Biochemist: This site on an archaeal Toprim domain-containing protein mixes hydrophobic side chains with charges of both signs. How can a binder cover the former while satisfying the latter?

The target sequence: MNDEKFLSLLDSLIEINENTPVIVEGIRDEKALRKIGLKGKIIIFNRGKSLYDFSEIISNLYNEVIILFDNDRRGRYLTRYVSRILESKGVRVNLEYRDFIFSMLEMKGIEEISTFYEESIERRINGKRRRMQ

The starting minibinder, 78 residues long: DAVDRELDRLERLFTREYRRLVDRGADPSTLRTLLALYRYFRYRKAEIADASDAVKRRQRRRFYRLFRSFLRGVRAAQ

Predicted structure:
């Protein structure tokens, strides 16, 4: 894994989140993103609403969103369906962070991202020193 | 409280080192690594705010070791 690219991507995500909401599946995903430094709006998918109603509420509030649903069957379904509705309502759907994260990492759920982040930092700091011991 | 002041002192070491590296023209990758470590430290410091002194001291030692290792890496690259 290229730790520099991953950390650079996460810096970009933290910065864009200041003005752009990130949509996730659950509270554990939100907690993991807060742990790596996101301070902006994070929207948790509300299972009490239809996908259409959920997406409609978002479309009334935001012109762009970042989708970070999990990379399993349900997460890919939610990504496709929510994206289609939001785009039909004029919302720019940003999938670039999702695509980059899941292409770079053997990760299934967004909740794992904080563990990958911590390990990446430690590898960049400690890797060379540990090799010589 | 003494351990909280120790954690605050470590936080100031991070910010002082970041400024020093910026002034010396350190490459973006080095600055990014220190910033990531700093964010991780700040989150953990907040997460353990109500924890025991033993927990806080253990975490301070962990982050200080990471910081020192980071500094050694910067020197090796220069």

Structural biologist: Its second and third helices lie against the target's helices. Every structure and binding effect here is computed, with nothing measured. Each trial mutates the binder and is compared with the baseline, the best design so far.

Biochemist: What does F70H do?

Structural biologist: It is predicted to be damaging. The binder's Phe70, in the third helix, rests against target Ile125, and with histidine no reliable complex emerges. A polar ring probably suits that hydrophobic neighbour less well.

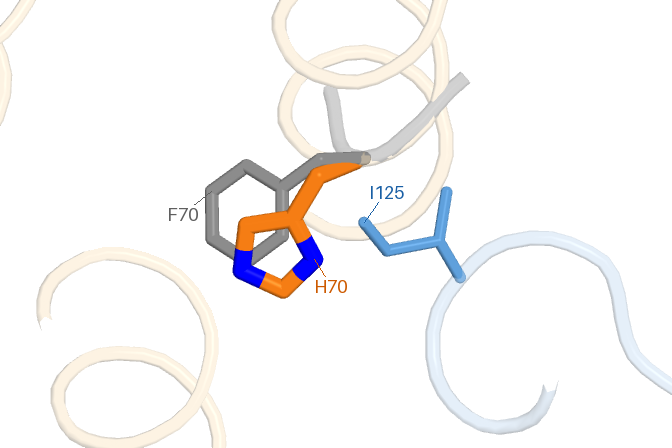
F70H beside target Ile125, with the old side chain gray, the new one orange and target residues blue. Throughout, dashed lines are the polar contacts of just the one model drawn; the text follows the consensus of the predictions, so the two can differ.

Biochemist: And S29R with L66F?

Structural biologist: The pair comes out behind in the prediction, with an uncertain placement. In the baseline, binder Ser29 in the second helix hydrogen-bonds to target Arg124, while binder Leu66 in the third grazes target Glu122, Ile125 and Asn126. Arginine beside arginine may repel, but either mutation could be responsible.

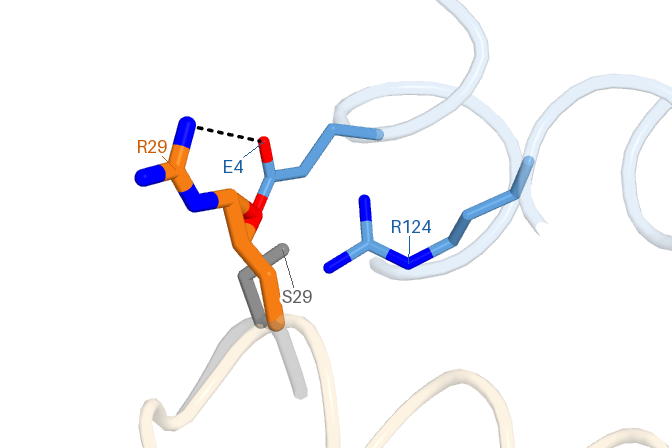
S29R with target Glu4 and Arg124.

Biochemist: What about Y40W, in the second helix?

Structural biologist: It is predicted to be highly advantageous and enters the baseline. Binder Tyr40 lies against target Glu118 and Ile121. Tryptophan keeps those contacts, reaches target Glu122 and hydrogen-bonds to Glu118, so its broader ring and NH donor seem to suit this mixed surface. Binder Arg32 also gains a salt bridge to target Asp11, and binder Arg72 no longer sits near the like charge of target Arg129.

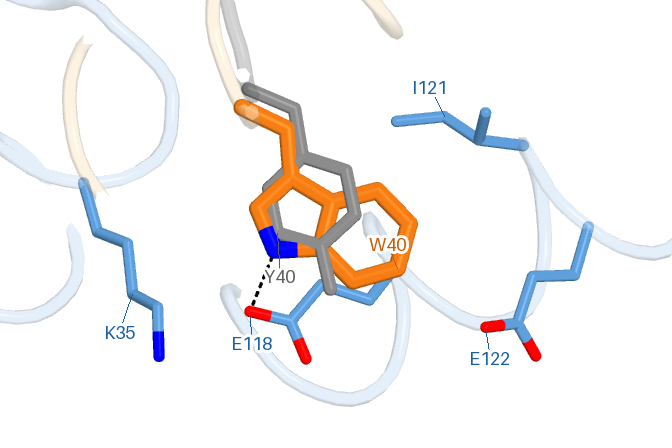
Y40W with target Lys35, Glu118, Ile121 and Glu122.

Biochemist: Further along that helix, Y43Q with E47V?

Structural biologist: Together they come out far behind, and the prediction cannot place the binder reliably. Binder Tyr43 ordinarily leans on target Arg34 and Lys35, while binder Glu47 just brushes target Lys31. Losing the ring, the acid or both could matter.

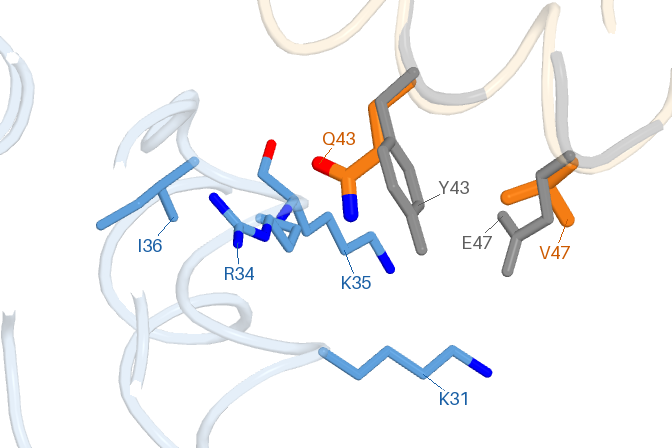
Y43Q and E47V laid onto the earlier design's pose, with target Lys31, Arg34, Lys35 and Ile36.

Biochemist: How do Y43F and F70Y fare together?

Structural biologist: They are predicted to be severely damaging. Binder Phe43 keeps the contacts with target Arg34 and Lys35. Binder Tyr70 retains target Ile125 and adds Lys128, and binder Ala76 reaches target Met132. However, binder Thr33 and Leu37 both lose touch with Ile125, which may outweigh those gains.

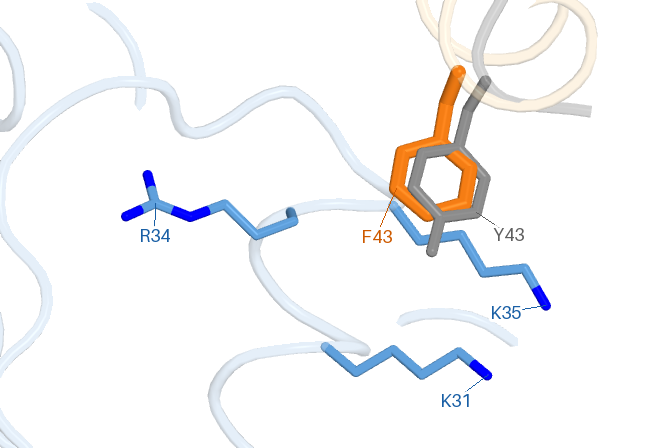
Y43F with target Lys31, Arg34 and Lys35.

Biochemist: R32K keeps the charge. What happens?

Structural biologist: It comes out behind in the prediction. Binder Arg32, in the second helix, lies along target Glu4, Leu7, Ser8 and Asp11, forming salt bridges with both acids. Lysine only hydrogen-bonds to Ser8 and touches Asp11. Spanning those acids apparently takes arginine's broad guanidinium group.

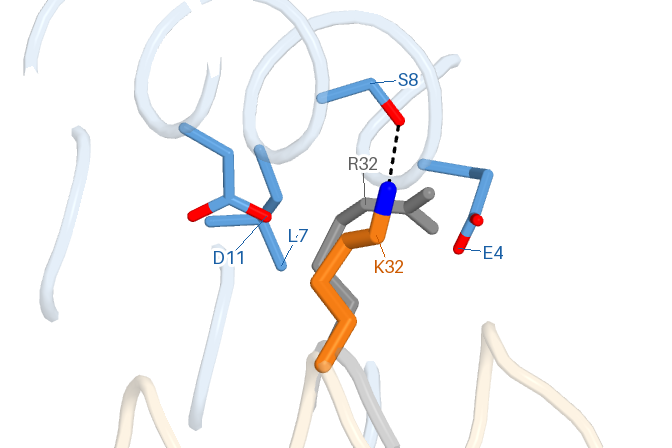
R32K with target Glu4, Leu7, Ser8 and Asp11.

Biochemist: And Y43F alone?

Structural biologist: It is predicted to be tolerated, with no real gain, so the baseline stays. The ring still meets target Arg34 and Lys35, suggesting the hydroxyl is dispensable. Elsewhere, binder Thr30 gains a hydrogen bond to target Lys128, while binder Arg72 again approaches target Arg129.

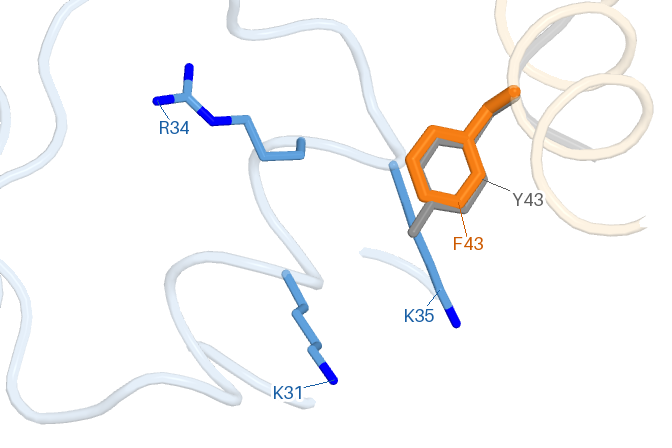
Y43F beside target Lys31, Arg34 and Lys35.

Biochemist: What does S29I do?

Structural biologist: The prediction puts it far behind, with no dependable binding arrangement. In this baseline, binder Ser29 hydrogen-bonds to target Glu4 as well as Arg124. Isoleucine's side chain cannot, and like the earlier arginine it is bulkier, so a small polar residue seems preferred.

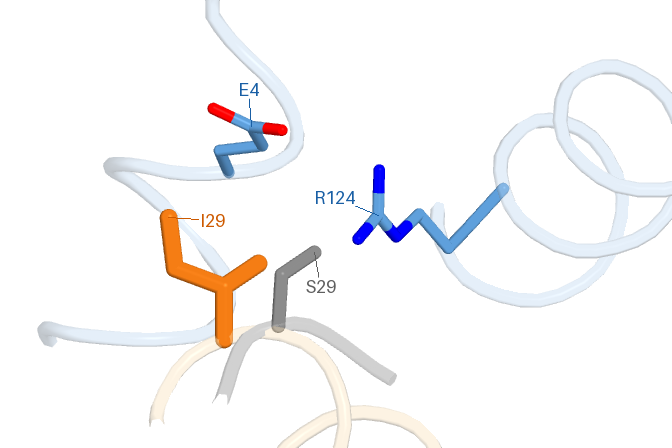
S29I with target Glu4 and Arg124.

Biochemist: L37Y with R39K, both in the second helix?

Structural biologist: That combination is predicted to be very damaging and leaves the docking uncertain. Binder Leu37 normally nestles against target Ile121 and Ile125, while binder Arg39 pairs with target Asp11 and touches Ile14. Tyrosine may crowd the isoleucines or lysine may fall short of the acid; the trial cannot separate these.

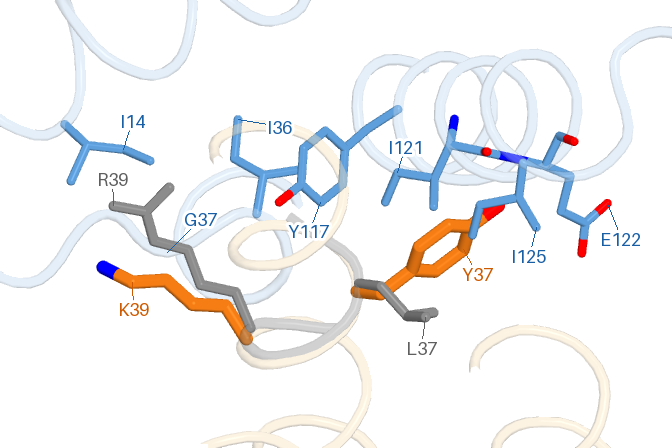
L37Y and R39K laid onto the earlier design's pose, with target residues including Ile14, Tyr117, Ile121 and Ile125.

Biochemist: What about S69V, in the third helix?

Structural biologist: It comes out far behind, and the predicted complex is unreliable. Binder Ser69 only skims target Ile125 and Asn126, so the contacts do not explain such a large loss.

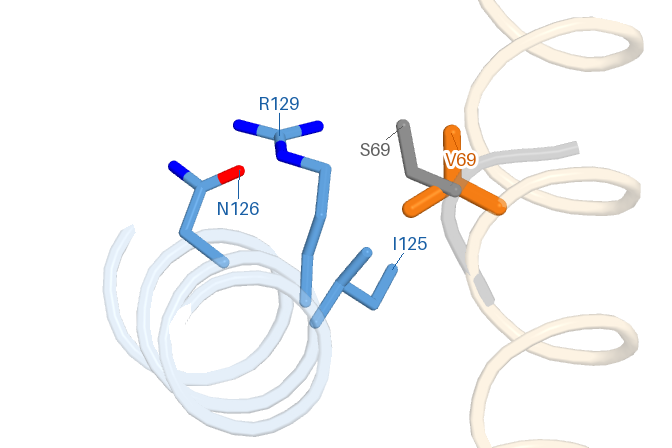
S69V with target Ile125, Asn126 and Arg129.

Biochemist: And F70Y by itself?

Structural biologist: It is predicted to be damaging, though less so than with Y43F. Tyrosine again touches target Ile125 and Lys128, and binder Ala76 meets target Met132, but binder Thr33 loses Ile125. The added hydroxyl may shift the fit around that isoleucine.

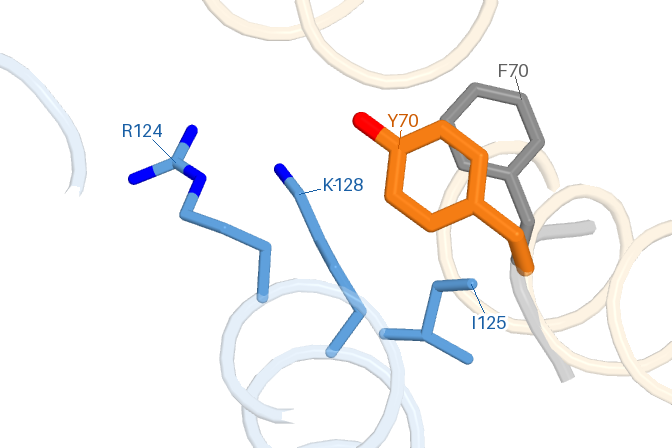
F70Y with target Arg124, Ile125 and Lys128.

Biochemist: F70I keeps the position nonpolar. How does it do?

Structural biologist: It falls far behind in the prediction. Isoleucine still contacts target Ile125, but binder Thr33 loses its hydrogen bond to target Arg124. Taken with histidine and tyrosine, this suggests the position needs a side chain both flat and nonpolar.

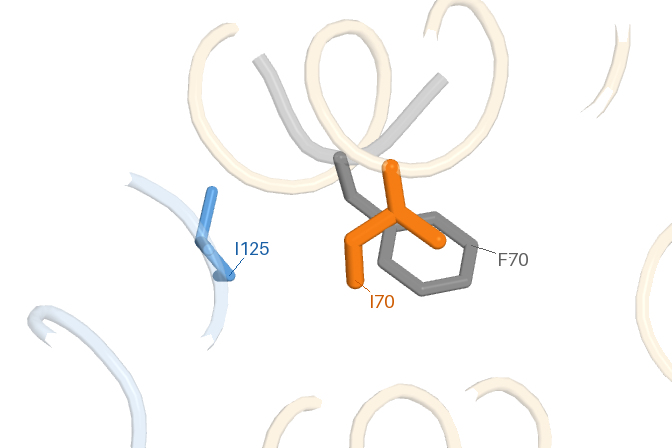
F70I with target Ile125.

Biochemist: What comes of R44T, in the second helix?

Structural biologist: It is predicted to be advantageous and joins Y40W in the baseline. Binder Arg44 pairs with target Glu118 in the starting design, but has no persistent target contact by this stage. Neither does threonine, so the contacts leave the gain unexplained.

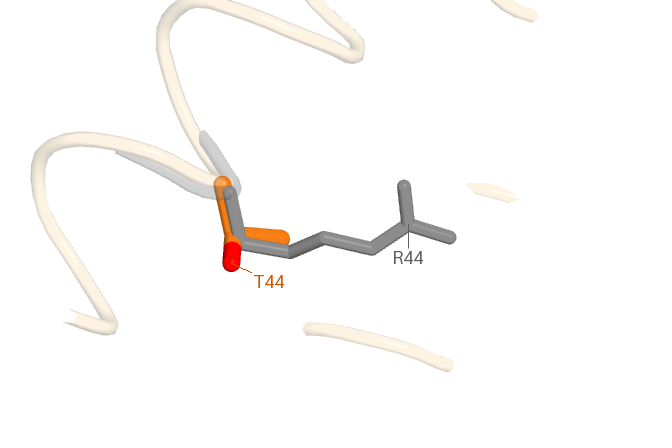
R44T, with no target residue close enough to be drawn.

Biochemist: And Y43Q on its own?

Structural biologist: The predicted damage is large. Glutamine keeps target Lys35 but loses Arg34, and a new contact between binder Glu47 and Lys35 does not compensate. Since phenylalanine alone is tolerated, the likely requirement is an aromatic face against those long basic side chains.

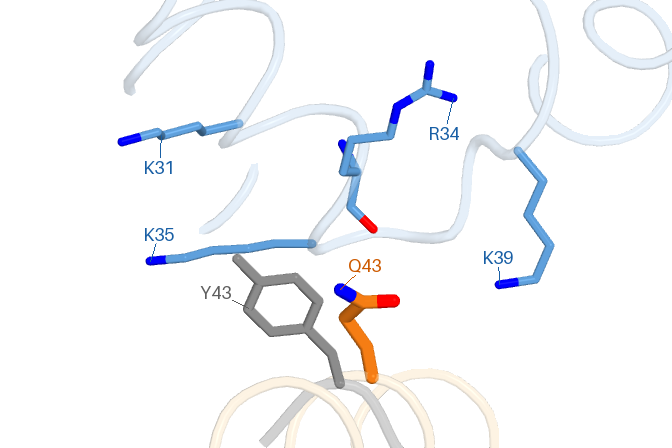
Y43Q with target Lys31, Arg34, Lys35 and Lys39.

Biochemist: What does A36F do, midway along the second helix?

Structural biologist: It comes out behind in the prediction. Binder Ala36 sits against target Tyr117 and Ile121, with a backbone hydrogen bond to Tyr117. Phenylalanine keeps all this and adds target Leu7, Leu10, Asp11 and Ile14, while binder Trp40 gains contact and a backbone hydrogen bond with Tyr117. The added contacts do not explain a loss, though the ring may strain a snug fit.

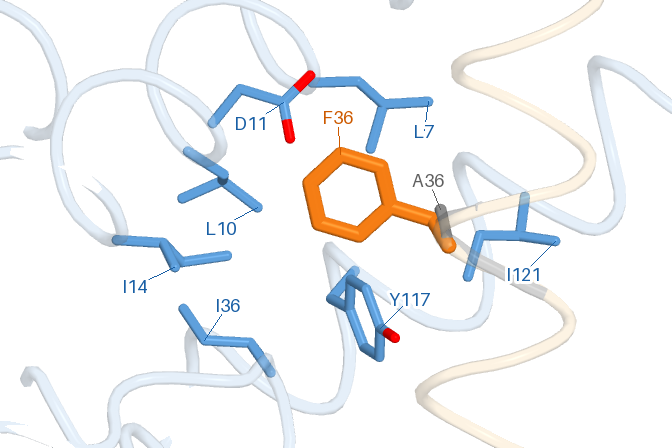
A36F with target Leu7, Leu10, Asp11, Ile14, Ile36, Tyr117 and Ile121.

Biochemist: And A36V with L37M?

Structural biologist: They are predicted to be heavily damaging, with no trustworthy placement of the binder. Both alter side chains that meet target Ile121. Valine could crowd the alanine's spot, and flexible methionine could fit less well than leucine, but neither is isolated.

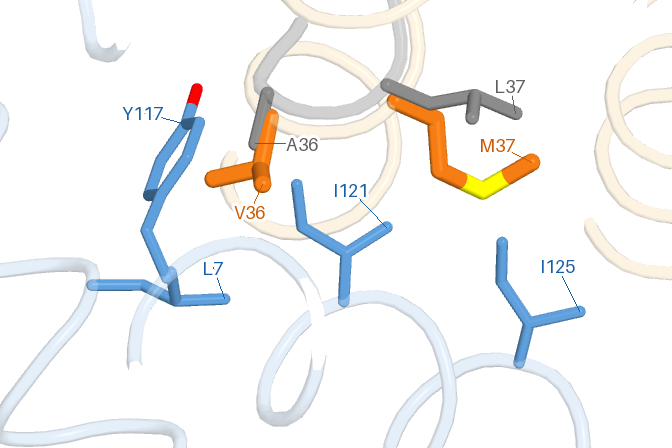
A36V and L37M laid onto the earlier design's pose, with target Leu7, Tyr117, Ile121 and Ile125.

Biochemist: What about G73K, in the third helix?

Structural biologist: It is predicted to be tolerated, without benefit, and is not kept. Binder Gly73 has no lasting target contact, whereas lysine reaches target Arg124 and Ile125. Its charge near the arginine may cancel the extra packing.

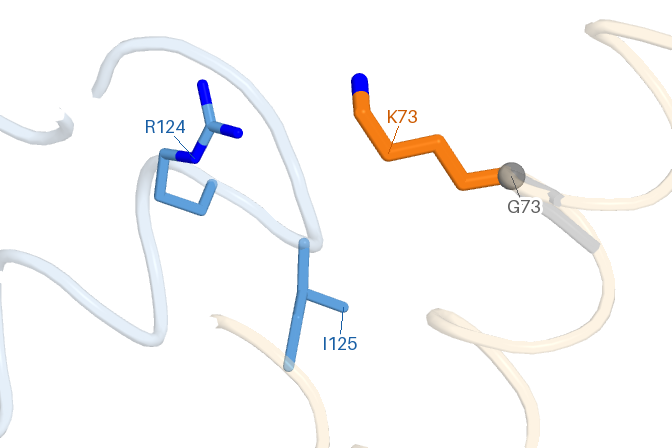
G73K with target Arg124 and Ile125.

Biochemist: How does Y43F fare with R44T present?

Structural biologist: It comes out level in the prediction, so tyrosine stays. Either ring lies against target Arg34 and Lys35, again suggesting that the hydroxyl adds little.

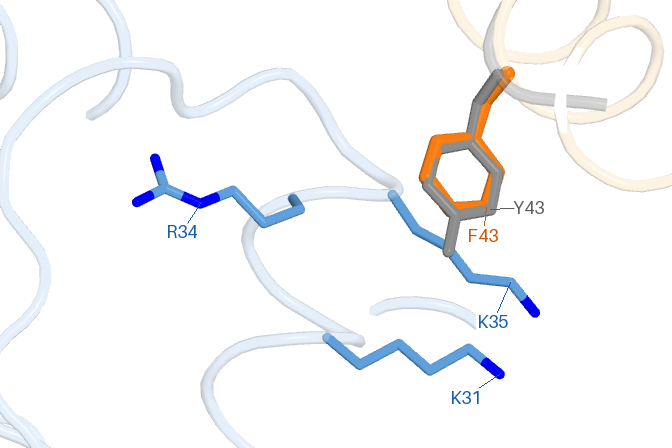
Y43F next to target Lys31, Arg34 and Lys35.

Biochemist: And L35R with R62Y?

Structural biologist: The pair comes out ahead in the prediction and is kept. In the binder's second helix, Leu35 makes no stable target contact, while Arg35 forms a salt bridge with target Asp11. In its third, Tyr62 replaces the salt bridge from Arg62 to target Glu122 with a hydrogen bond. The new ion pair may help, but neither mutation can be credited alone.

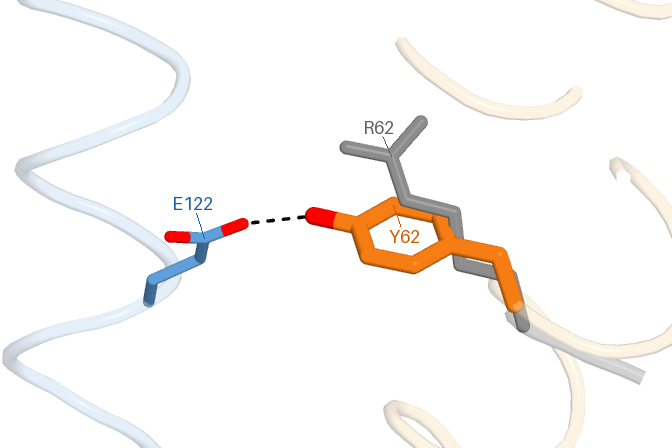
R62Y with target Glu122.

Biochemist: Which design is best overall?

Structural biologist: The one carrying L35R, Y40W, R44T and R62Y, which is predicted to be far ahead of the start, with a confidently modelled interface.

Its sequence: DAVDRELDRLERLFTREYRRLVDRGADPSTLRTLRALYRWFRYTKAEIADASDAVKRRQRRYFYRLFRSFLRGVRAAQ

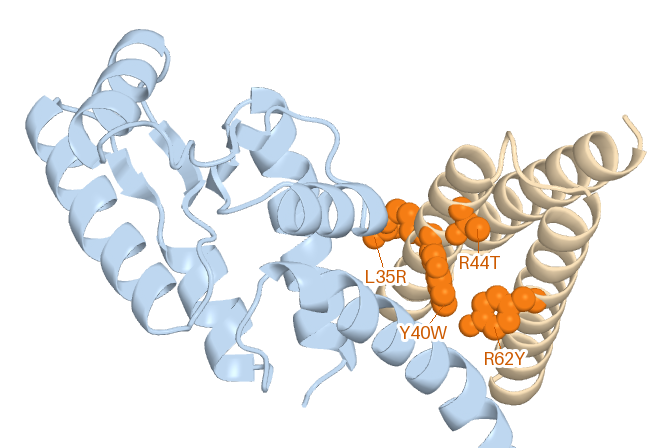
The final complex, with the target pale blue, the binder pale orange and side chains that differ from the start as orange spheres.

Biochemist: So what does this target want from a binder?

Structural biologist: The predictions favor tryptophan at binder position 40, against target Glu118, Ile121 and Glu122; phenylalanine at 70, against target Ile125; and tyrosine or phenylalanine at 43, against target Arg34 and Lys35. They favor arginine at 32 for target Glu4 and Asp11, serine at 29 for target Arg124, alanine at 36 beside target Tyr117, serine at 69 and, for unclear reasons, threonine at 44. The binder's Arg35, Leu37, Arg39 and Tyr62 also line the favored interface, though the evidence for them comes only from paired mutations.

The predictions argue against extra bulk at binder positions 29 and 36, lysine at 32, losing the ring at 43, valine at 69, and polar or branched replacements at 70, even when a mutation adds contacts.